Engineer: A phenylalanine stands out midway along a helix of our target, a DUF86 domain-containing protein from Coriobacteriia. The design facing it is a 64-residue minibinder with two helices.

The target sequence is: MNEKEADAIAQIAMYCEKIKRAQEKFFPTKDLFNEEALYRDGCAFYVQQIGEHVNDLSEGFIAAHAEIPWHQIRGFRNVIAHAYGNVDAEILWETITEDIPRLAEFCIHLQDERL

The starting binder is: SEYRRFNRASSPRFRSLYSRARKVYRKLRKAEEEGDDPEEEERLREEFEELQDQMDEVIEEFKQ

Folding the sequences together gives this model.
């Protein structure tokens, strides 16, 4: 993993932690997520930033770690770039509750292997 | 409920910061791709980091 990829993984890990913090700050229920624009917009921004940093990962890195849905995660940068459009709250909720914890664990293990 | 009134005020501030951060981020990525003005690149990076810190603060100040 080159320096550019290591930096991208560190950034992705940081935004995963911000999402976890947001989950702790709000009453982390789907009902509150659907009601509170700050909760949705905050998570959408963090997921957008994760998607942007996936662009700094090589195709070889992505192929070697196919257990992470990199293509889907990268796609969120485009959806969320239209912050005033309808971000599908169901998809975003699934992303932050299912995909992000797995991505966070992956990033932590990868960074620990380098230390 | 009372927390909804407070949070309603926080959301417009966050959306304003979000919009500004997006614009700065696009400029930063373009400056990084061109690589011909490192002072501008650094200024944009600092501005993006500041906007991001303010966004984080709005979330951290959210009241239950």

Analyst: That is target Phe45, which both binder helices touch. Every structure and outcome here is a computed picture of the interface, with no laboratory measurement behind it.

Engineer: What happens with S11I, E61D and F62Y?

Analyst: Binder Ser11 grazes target Ala37, Leu38 and Asp41, and binder Glu61 grazes target Lys25. Phe62, in the binder's tail, rests against target Lys25, Phe26 and Leu38. The modelled interface improves, and this becomes the working design. Ile11 settles on Ala37, while Tyr62 keeps Phe26 and Leu38 and hydrogen-bonds to target Glu36. Either gain could explain the result.

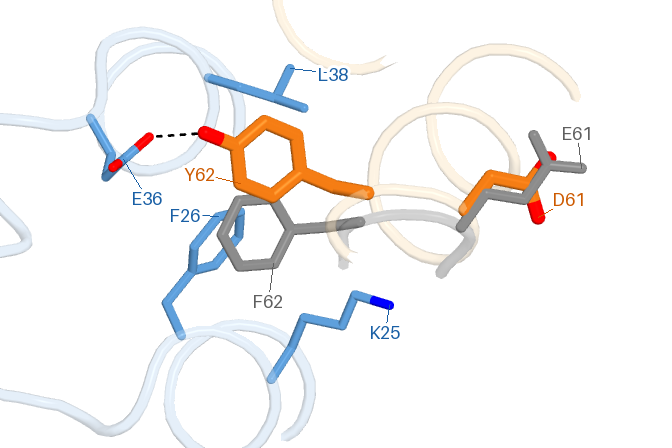
F62Y and E61D beside target Lys25, Phe26, Glu36 and Leu38, with old side chains gray, new ones orange and target residues blue. Throughout, dashed lines are the polar contacts of just the one model drawn; the discussion ignores those that don't recur across predictions.

Engineer: And R29L with Y62R?

Analyst: Arg29, on the binder's first helix, forms a salt bridge with target Asp56, and Tyr62 makes the contacts just described. The modelled interface deteriorates sharply, and no reliable pose emerges. Losing a charge pair and an aromatic contact together may be too costly.

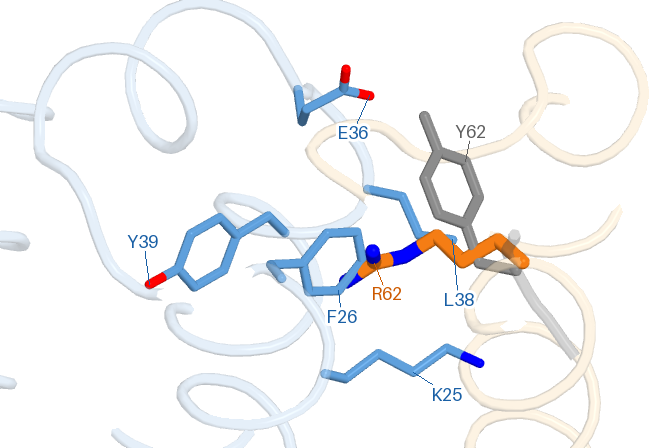
Y62R overlaid on the earlier pose, near target Phe26, Glu36 and Leu38.

Engineer: What about F14W and E60K?

Analyst: Phe14, on the binder's first helix, lies over target Leu38, Asp41 and Gly42. Binder Glu60 pairs with target Arg21, its backbone bonding to target Lys25. There is a large deterioration. Trp14 additionally reaches target Phe45 and Ala81, but Lys60 loses both links and only brushes target Phe26. Reversing the charge beside two basic residues is a plausible cause, though tryptophan's bulk may contribute.

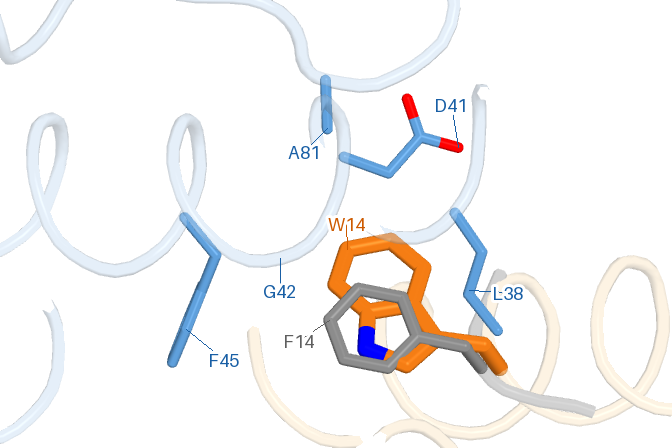
F14W with target Leu38, Asp41, Gly42, Phe45 and Ala81.

Engineer: Round four brings two aspartates, R22D and E60D.

Analyst: In the working design, binder Arg22 leans on target Gln48 and hydrogen-bonds to it, while Glu60 holds target Arg21 and Lys25. The modelled interface improves, and both substitutions carry forward. The aspartates preserve those polar links, and binder Tyr18 gains packing against target Ala44 and Gln48. Perhaps a shorter neighbor lets that ring settle, but neither substitution is tested alone.

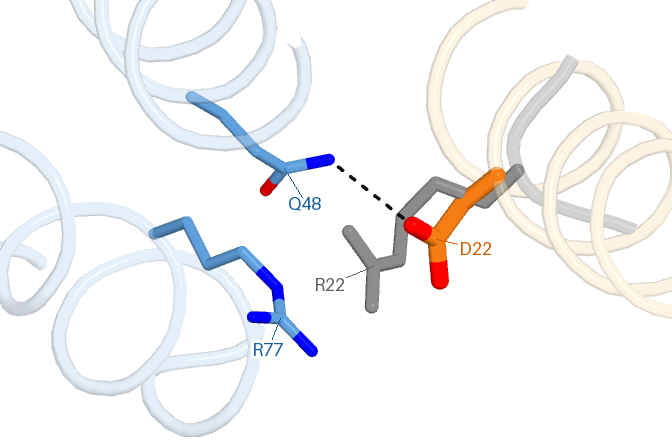
R22D with target Gln48 and Arg77.

Engineer: How do Y18I, R29K and F48H fare?

Analyst: Binder Tyr18 covers target Ala44, Phe45 and Gln48, and Arg29 bridges to target Asp56. Phe48, on the binder's second helix, touches target Phe45 and Gln49. The modelled interface deteriorates greatly. Ile18 meets only target Asp41 and Phe45, Lys29 has no stable partner, and His48 makes faint contact. Reduced aromatic coverage and the missing salt bridge probably both matter.

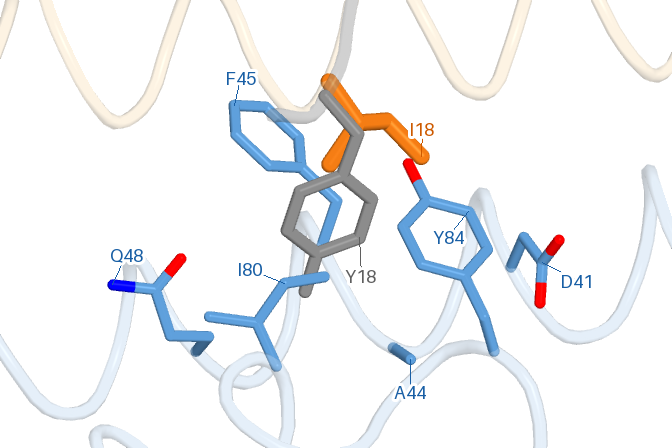
Y18I among target Asp41, Ala44, Phe45 and Gln48.

Engineer: What follows from F14I and V58H?

Analyst: Binder Phe14 and Val58 meet target Leu38 from different helices, with Phe14 also covering target Asp41 and Gly42. The deterioration is severe, leaving the binder's placement uncertain. Glycine has no side chain and so leaves room for a flat ring, which branched isoleucine may replace poorly. Histidine also brings polarity to a greasy contact.

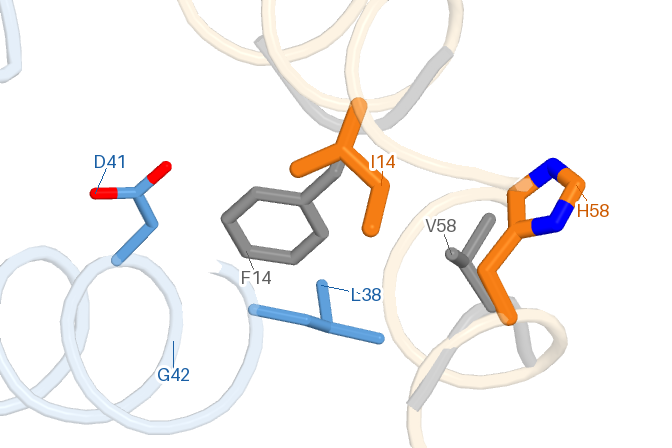
F14I and V58H overlaid on the earlier pose, with target Leu38, Asp41 and Gly42.

Engineer: Next come F48L and D60S.

Analyst: Binder Phe48 rests on target Phe45 and Gln49, and binder Asp60 links to target Arg21 and Lys25. Here the modelled interface deteriorates steeply, without a dependable pose to inspect. Serine cannot form a salt bridge and leucine offers less surface than phenylalanine, so either could be responsible.

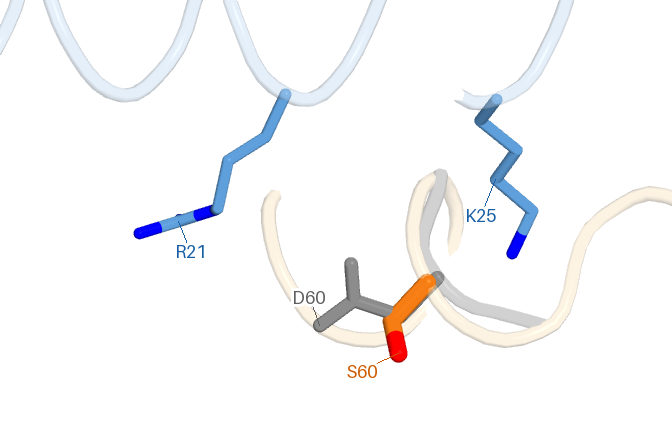
D60S with target Arg21 and Lys25.

Engineer: And Y3S with Q52Y?

Analyst: Binder Tyr3 has no lasting target contact. Binder Gln52 touches target Tyr15 and Phe45, hydrogen-bonding to the former. A large deterioration follows. Ser3 stays uninvolved, and Tyr52 lies against target Tyr15, Lys18 and Phe45. However, binder Asp56 loses its hydrogen bond to target Tyr46, and binder Ile59 leaves target Leu38. The bigger ring may displace the second helix.

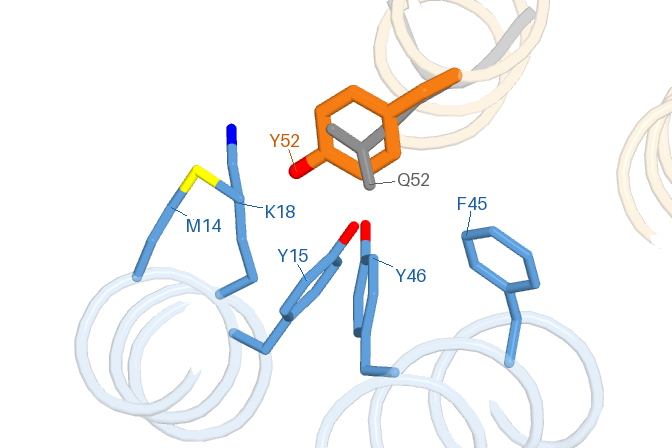
Q52Y among target Tyr15, Lys18, Phe45 and Tyr46.

Engineer: M55W, D56I and I59Q all fall on that helix. What do they do?

Analyst: Binder Met55 sits on target Phe45, binder Asp56 bonds to target Lys18 and Tyr46, and binder Ile59 contacts target Leu38 and Tyr46. The modelled interface deteriorates heavily, and the binder cannot be placed with confidence. Added bulk, a lost charge and an amide on a hydrophobic patch are all possible causes.

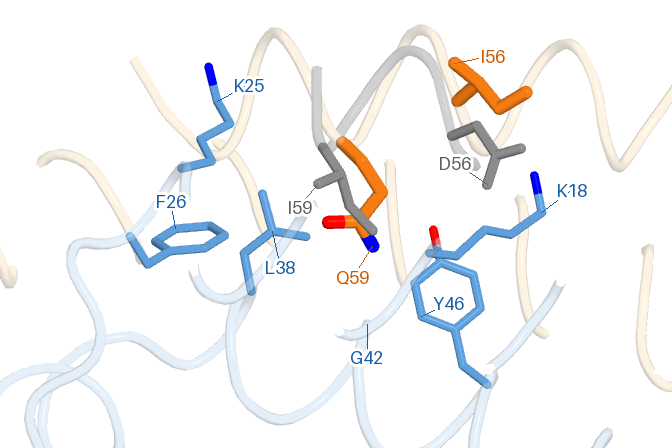
I59Q and D56I overlaid on the earlier pose, near target Lys18, Leu38 and Tyr46.

Engineer: What about Y25I and I59Y?

Analyst: Binder Tyr25 lies against target Glu52, and Ile59 against target Leu38 and Tyr46. Again the deterioration is large. Ile25 keeps its partner, while Tyr59 spreads across target Ala22, Phe26, Leu38, Tyr39 and Gly42. Binder Asp56, Val58 and Asp60 lose their respective links to target Tyr46, Leu38 and Arg21, suggesting that the ring fits at its neighbors' expense.

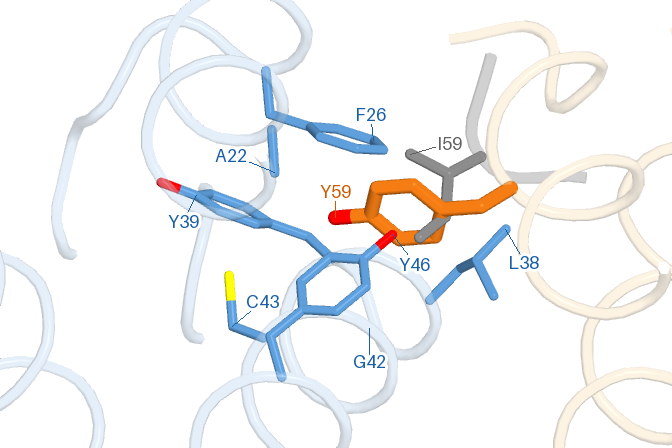
I59Y among target Ala22, Phe26, Leu38, Tyr39, Gly42 and Tyr46.

Engineer: Round eleven pairs Y18W with Q52V.

Analyst: Binder Tyr18 covers target Ala44, Phe45 and Gln48, with a hydrogen bond to Gln48. Binder Gln52 touches Phe45 and bonds to target Tyr15. The modelled interface improves, giving a new working design. Both hydrogen bonds vanish, but Trp18 extends its packing to target Asp41 and Ile80. Val52 stays on Phe45, which binder Phe14 now reaches and binder Phe48 leaves. Broader packing plausibly outweighs the lost bonds, although the two substitutions cannot be separated.

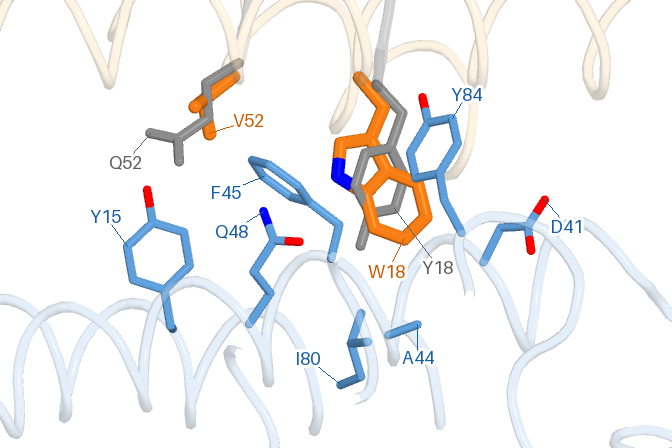
Y18W and Q52V with target Tyr15, Asp41, Ala44, Phe45, Gln48 and Ile80.

Engineer: How about S10A and E46A?

Analyst: Binder Ser10 skims target Leu38, and binder Glu46 has no regular target partner. The modelled interface is essentially unchanged, so the working design stays. The alanines are just as peripheral, which probably explains it.

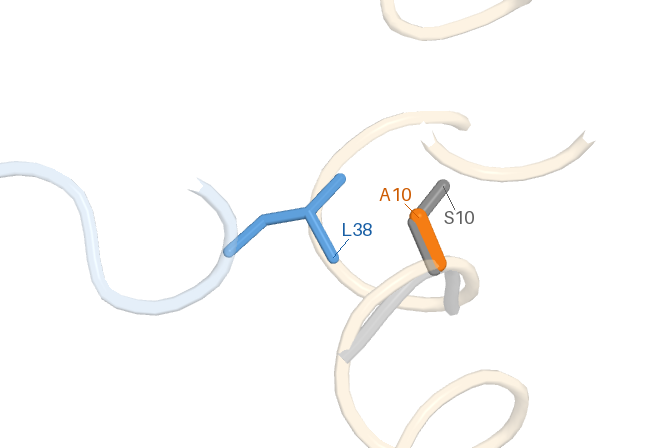
S10A beside target Leu38.

Engineer: And two glutamines, F14Q and D56Q?

Analyst: Binder Phe14 now spans target Leu38, Asp41, Gly42 and Phe45, while binder Asp56 engages target Lys18 and Tyr46. The modelled interface deteriorates drastically and yields no trustworthy arrangement. The likely trouble is that one helix loses a hydrophobic anchor while the other loses a charge pair.

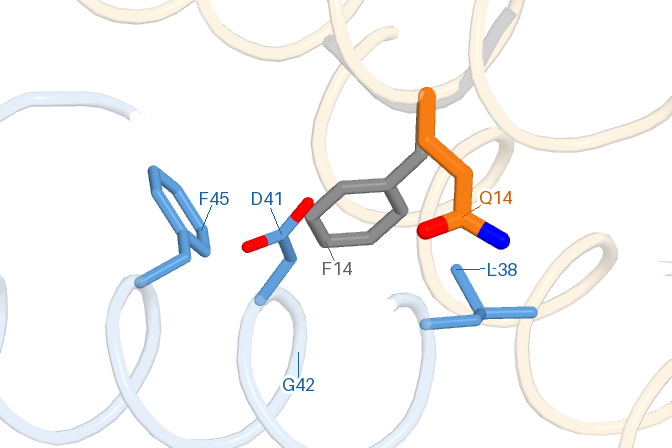
F14Q overlaid on the earlier pose, with target Leu38, Asp41, Gly42 and Phe45.

Engineer: What comes of I11V and D22N?

Analyst: Binder Ile11 touches target Ala37, and binder Asp22 hydrogen-bonds to target Gln48. The modelled interface holds about level, and neither substitution is adopted. Val11 meets Ala37 and target Leu38, and Asn22 keeps the hydrogen bond, so a negative charge seems unnecessary there.

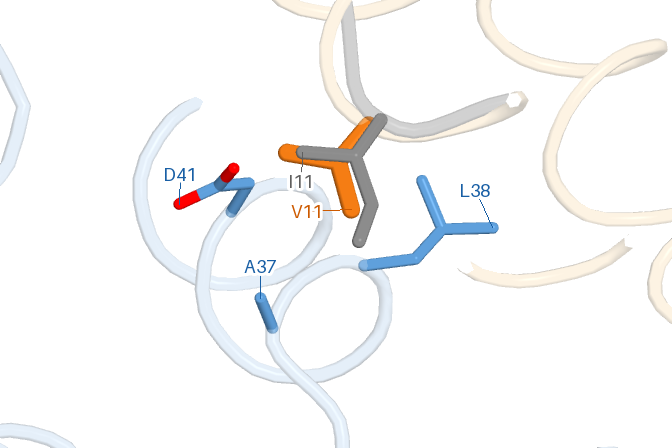
I11V with target Ala37, Leu38 and Asp41.

Engineer: Then F48D with M55L?

Analyst: Binder Phe48 rests on target Gln49, and binder Met55 on target Phe45. The result is a major deterioration. Leu55 still reaches Phe45, but Asp48 makes no consistent contact. Losing the ring may be the cost, though leucine could also fit less well than flexible methionine.

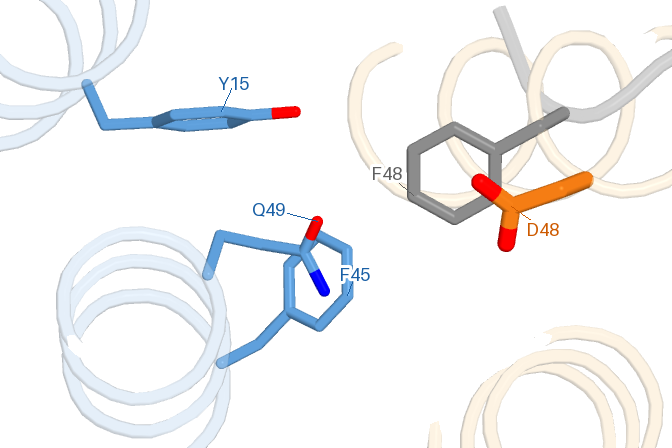
F48D with target Tyr15, Phe45 and Gln49.

Engineer: What if M55L comes with F14Y?

Analyst: Binder Met55 and Phe14 share target Phe45, and Phe14 also covers target Leu38, Asp41 and Gly42. The modelled interface deteriorates severely, with no convincing pose. Tyrosine's hydroxyl may lack room or a partner. Still, both rounds containing M55L fare badly, so the hydroxyl cannot be singled out.

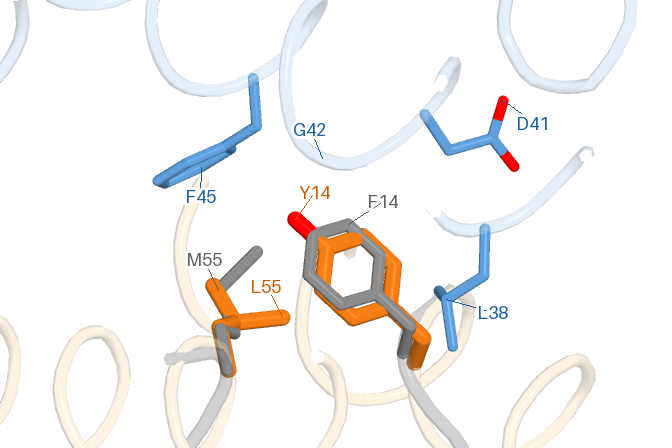
F14Y and M55L with target Leu38, Asp41, Gly42 and Phe45.

Engineer: What do R15L, R29N and Q64Y do?

Analyst: Binder Arg15 and Arg29 form salt bridges with target Asp41 and Asp56 respectively, and binder Gln64 bonds to the backbone of target Lys25. The modelled interface deteriorates by a wide margin. Tyr64 finds target Phe26 and Leu32, but Leu15 and Asn29 make only glancing contact. The new packing apparently cannot replace the lost polar links.

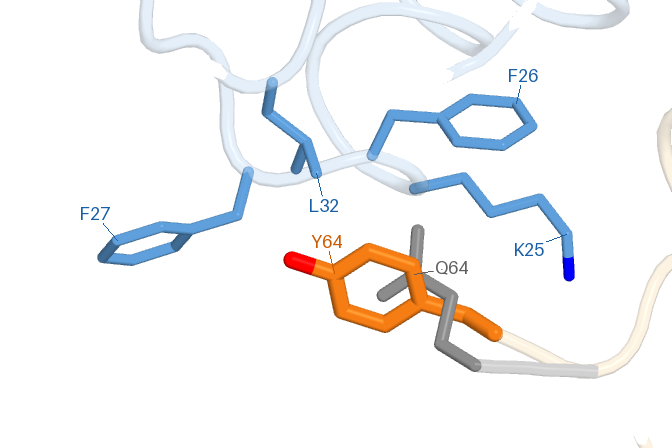
Q64Y near target Lys25, Phe26, Phe27 and Leu32.

Engineer: And R15Q with I59F?

Analyst: Binder Arg15 pairs with target Asp41, and binder Ile59 contacts target Leu38 and Tyr46. The modelled interface deteriorates, though less steeply. Gln15 retains a hydrogen bond to Asp41, while Phe59 keeps Leu38 and trades Tyr46 for target Ala22, Phe26 and Gly42. The missing charge or the shifted packing could account for it.

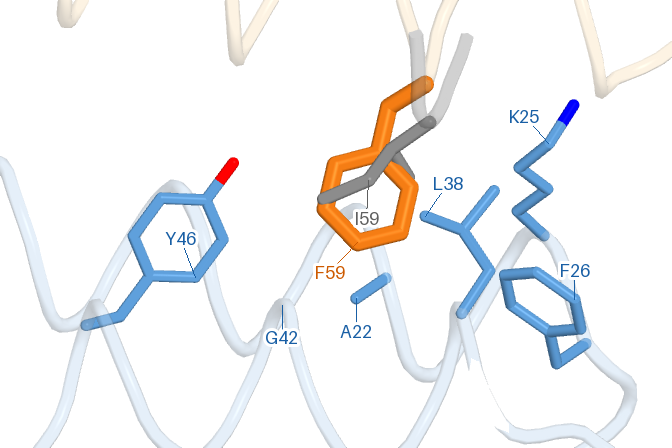
I59F among target Ala22, Phe26, Leu38, Gly42 and Tyr46.

Engineer: How do F14G and S19H turn out?

Analyst: Binder Phe14 covers target Leu38, Asp41, Gly42 and Phe45, whereas binder Ser19 has no persistent contact. The modelled interface deteriorates sharply. His19 finds no partner, Gly14 scarcely reaches Leu38, and binder Ile11, Arg15 and Trp18 lose their respective links to target Ala37, Asp41 and Gln48. Glycine probably leaves a gap and may loosen the helix.

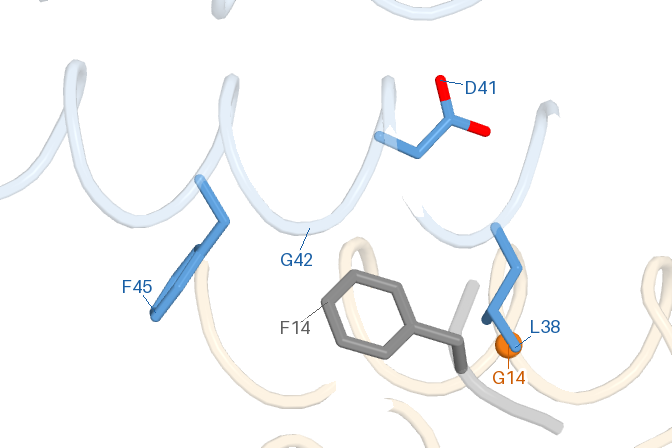
F14G with target Leu38, Asp41, Gly42 and Phe45.

Engineer: Which design comes out best overall?

Analyst: The working design from round eleven, carrying S11I, Y18W, R22D, Q52V, E60D, E61D and F62Y. Its modelled interface is greatly improved over the start and is predicted with confidence.

Its sequence is: SEYRRFNRASIPRFRSLWSRADKVYRKLRKAEEEGDDPEEEERLREEFEELVDQMDEVIDDYKQ

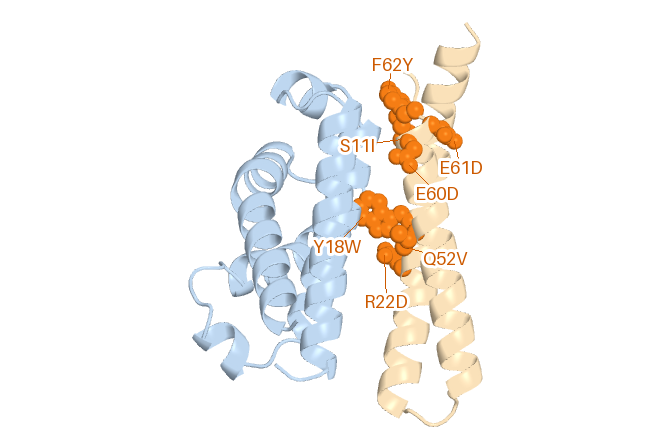
The whole final complex, with the target pale blue, the binder pale orange and side chains that differ from the start as orange spheres.

Engineer: So what does this target want from a binder?

Analyst: The predictions favor a fitted hydrophobic cover over target Leu38, Gly42 and Phe45. The binder supplies it with aromatic Phe14 and Trp18 on one helix, and nonaromatic Val52, Met55, Val58 and Ile59 on the other. At the edges, they favor binder Phe48 against target Gln49, and binder Tyr62 against target Phe26 with a hydrogen bond to target Glu36.

Around that core, they favor complementary charges: binder Arg15 and Arg29 facing target Asp41 and Asp56, binder Asp56 facing target Lys18, and an acid at binder position 60 near target Arg21 and Lys25. A short hydrogen-bonding side chain at binder position 22 suits target Gln48.

They disfavor designs that replace binder Phe14 or Phe48, remove those charges, or put rings at binder positions 52 and 59, even where the ring touches more of the target. Because every round combines substitutions, each preference for a single position remains an inference.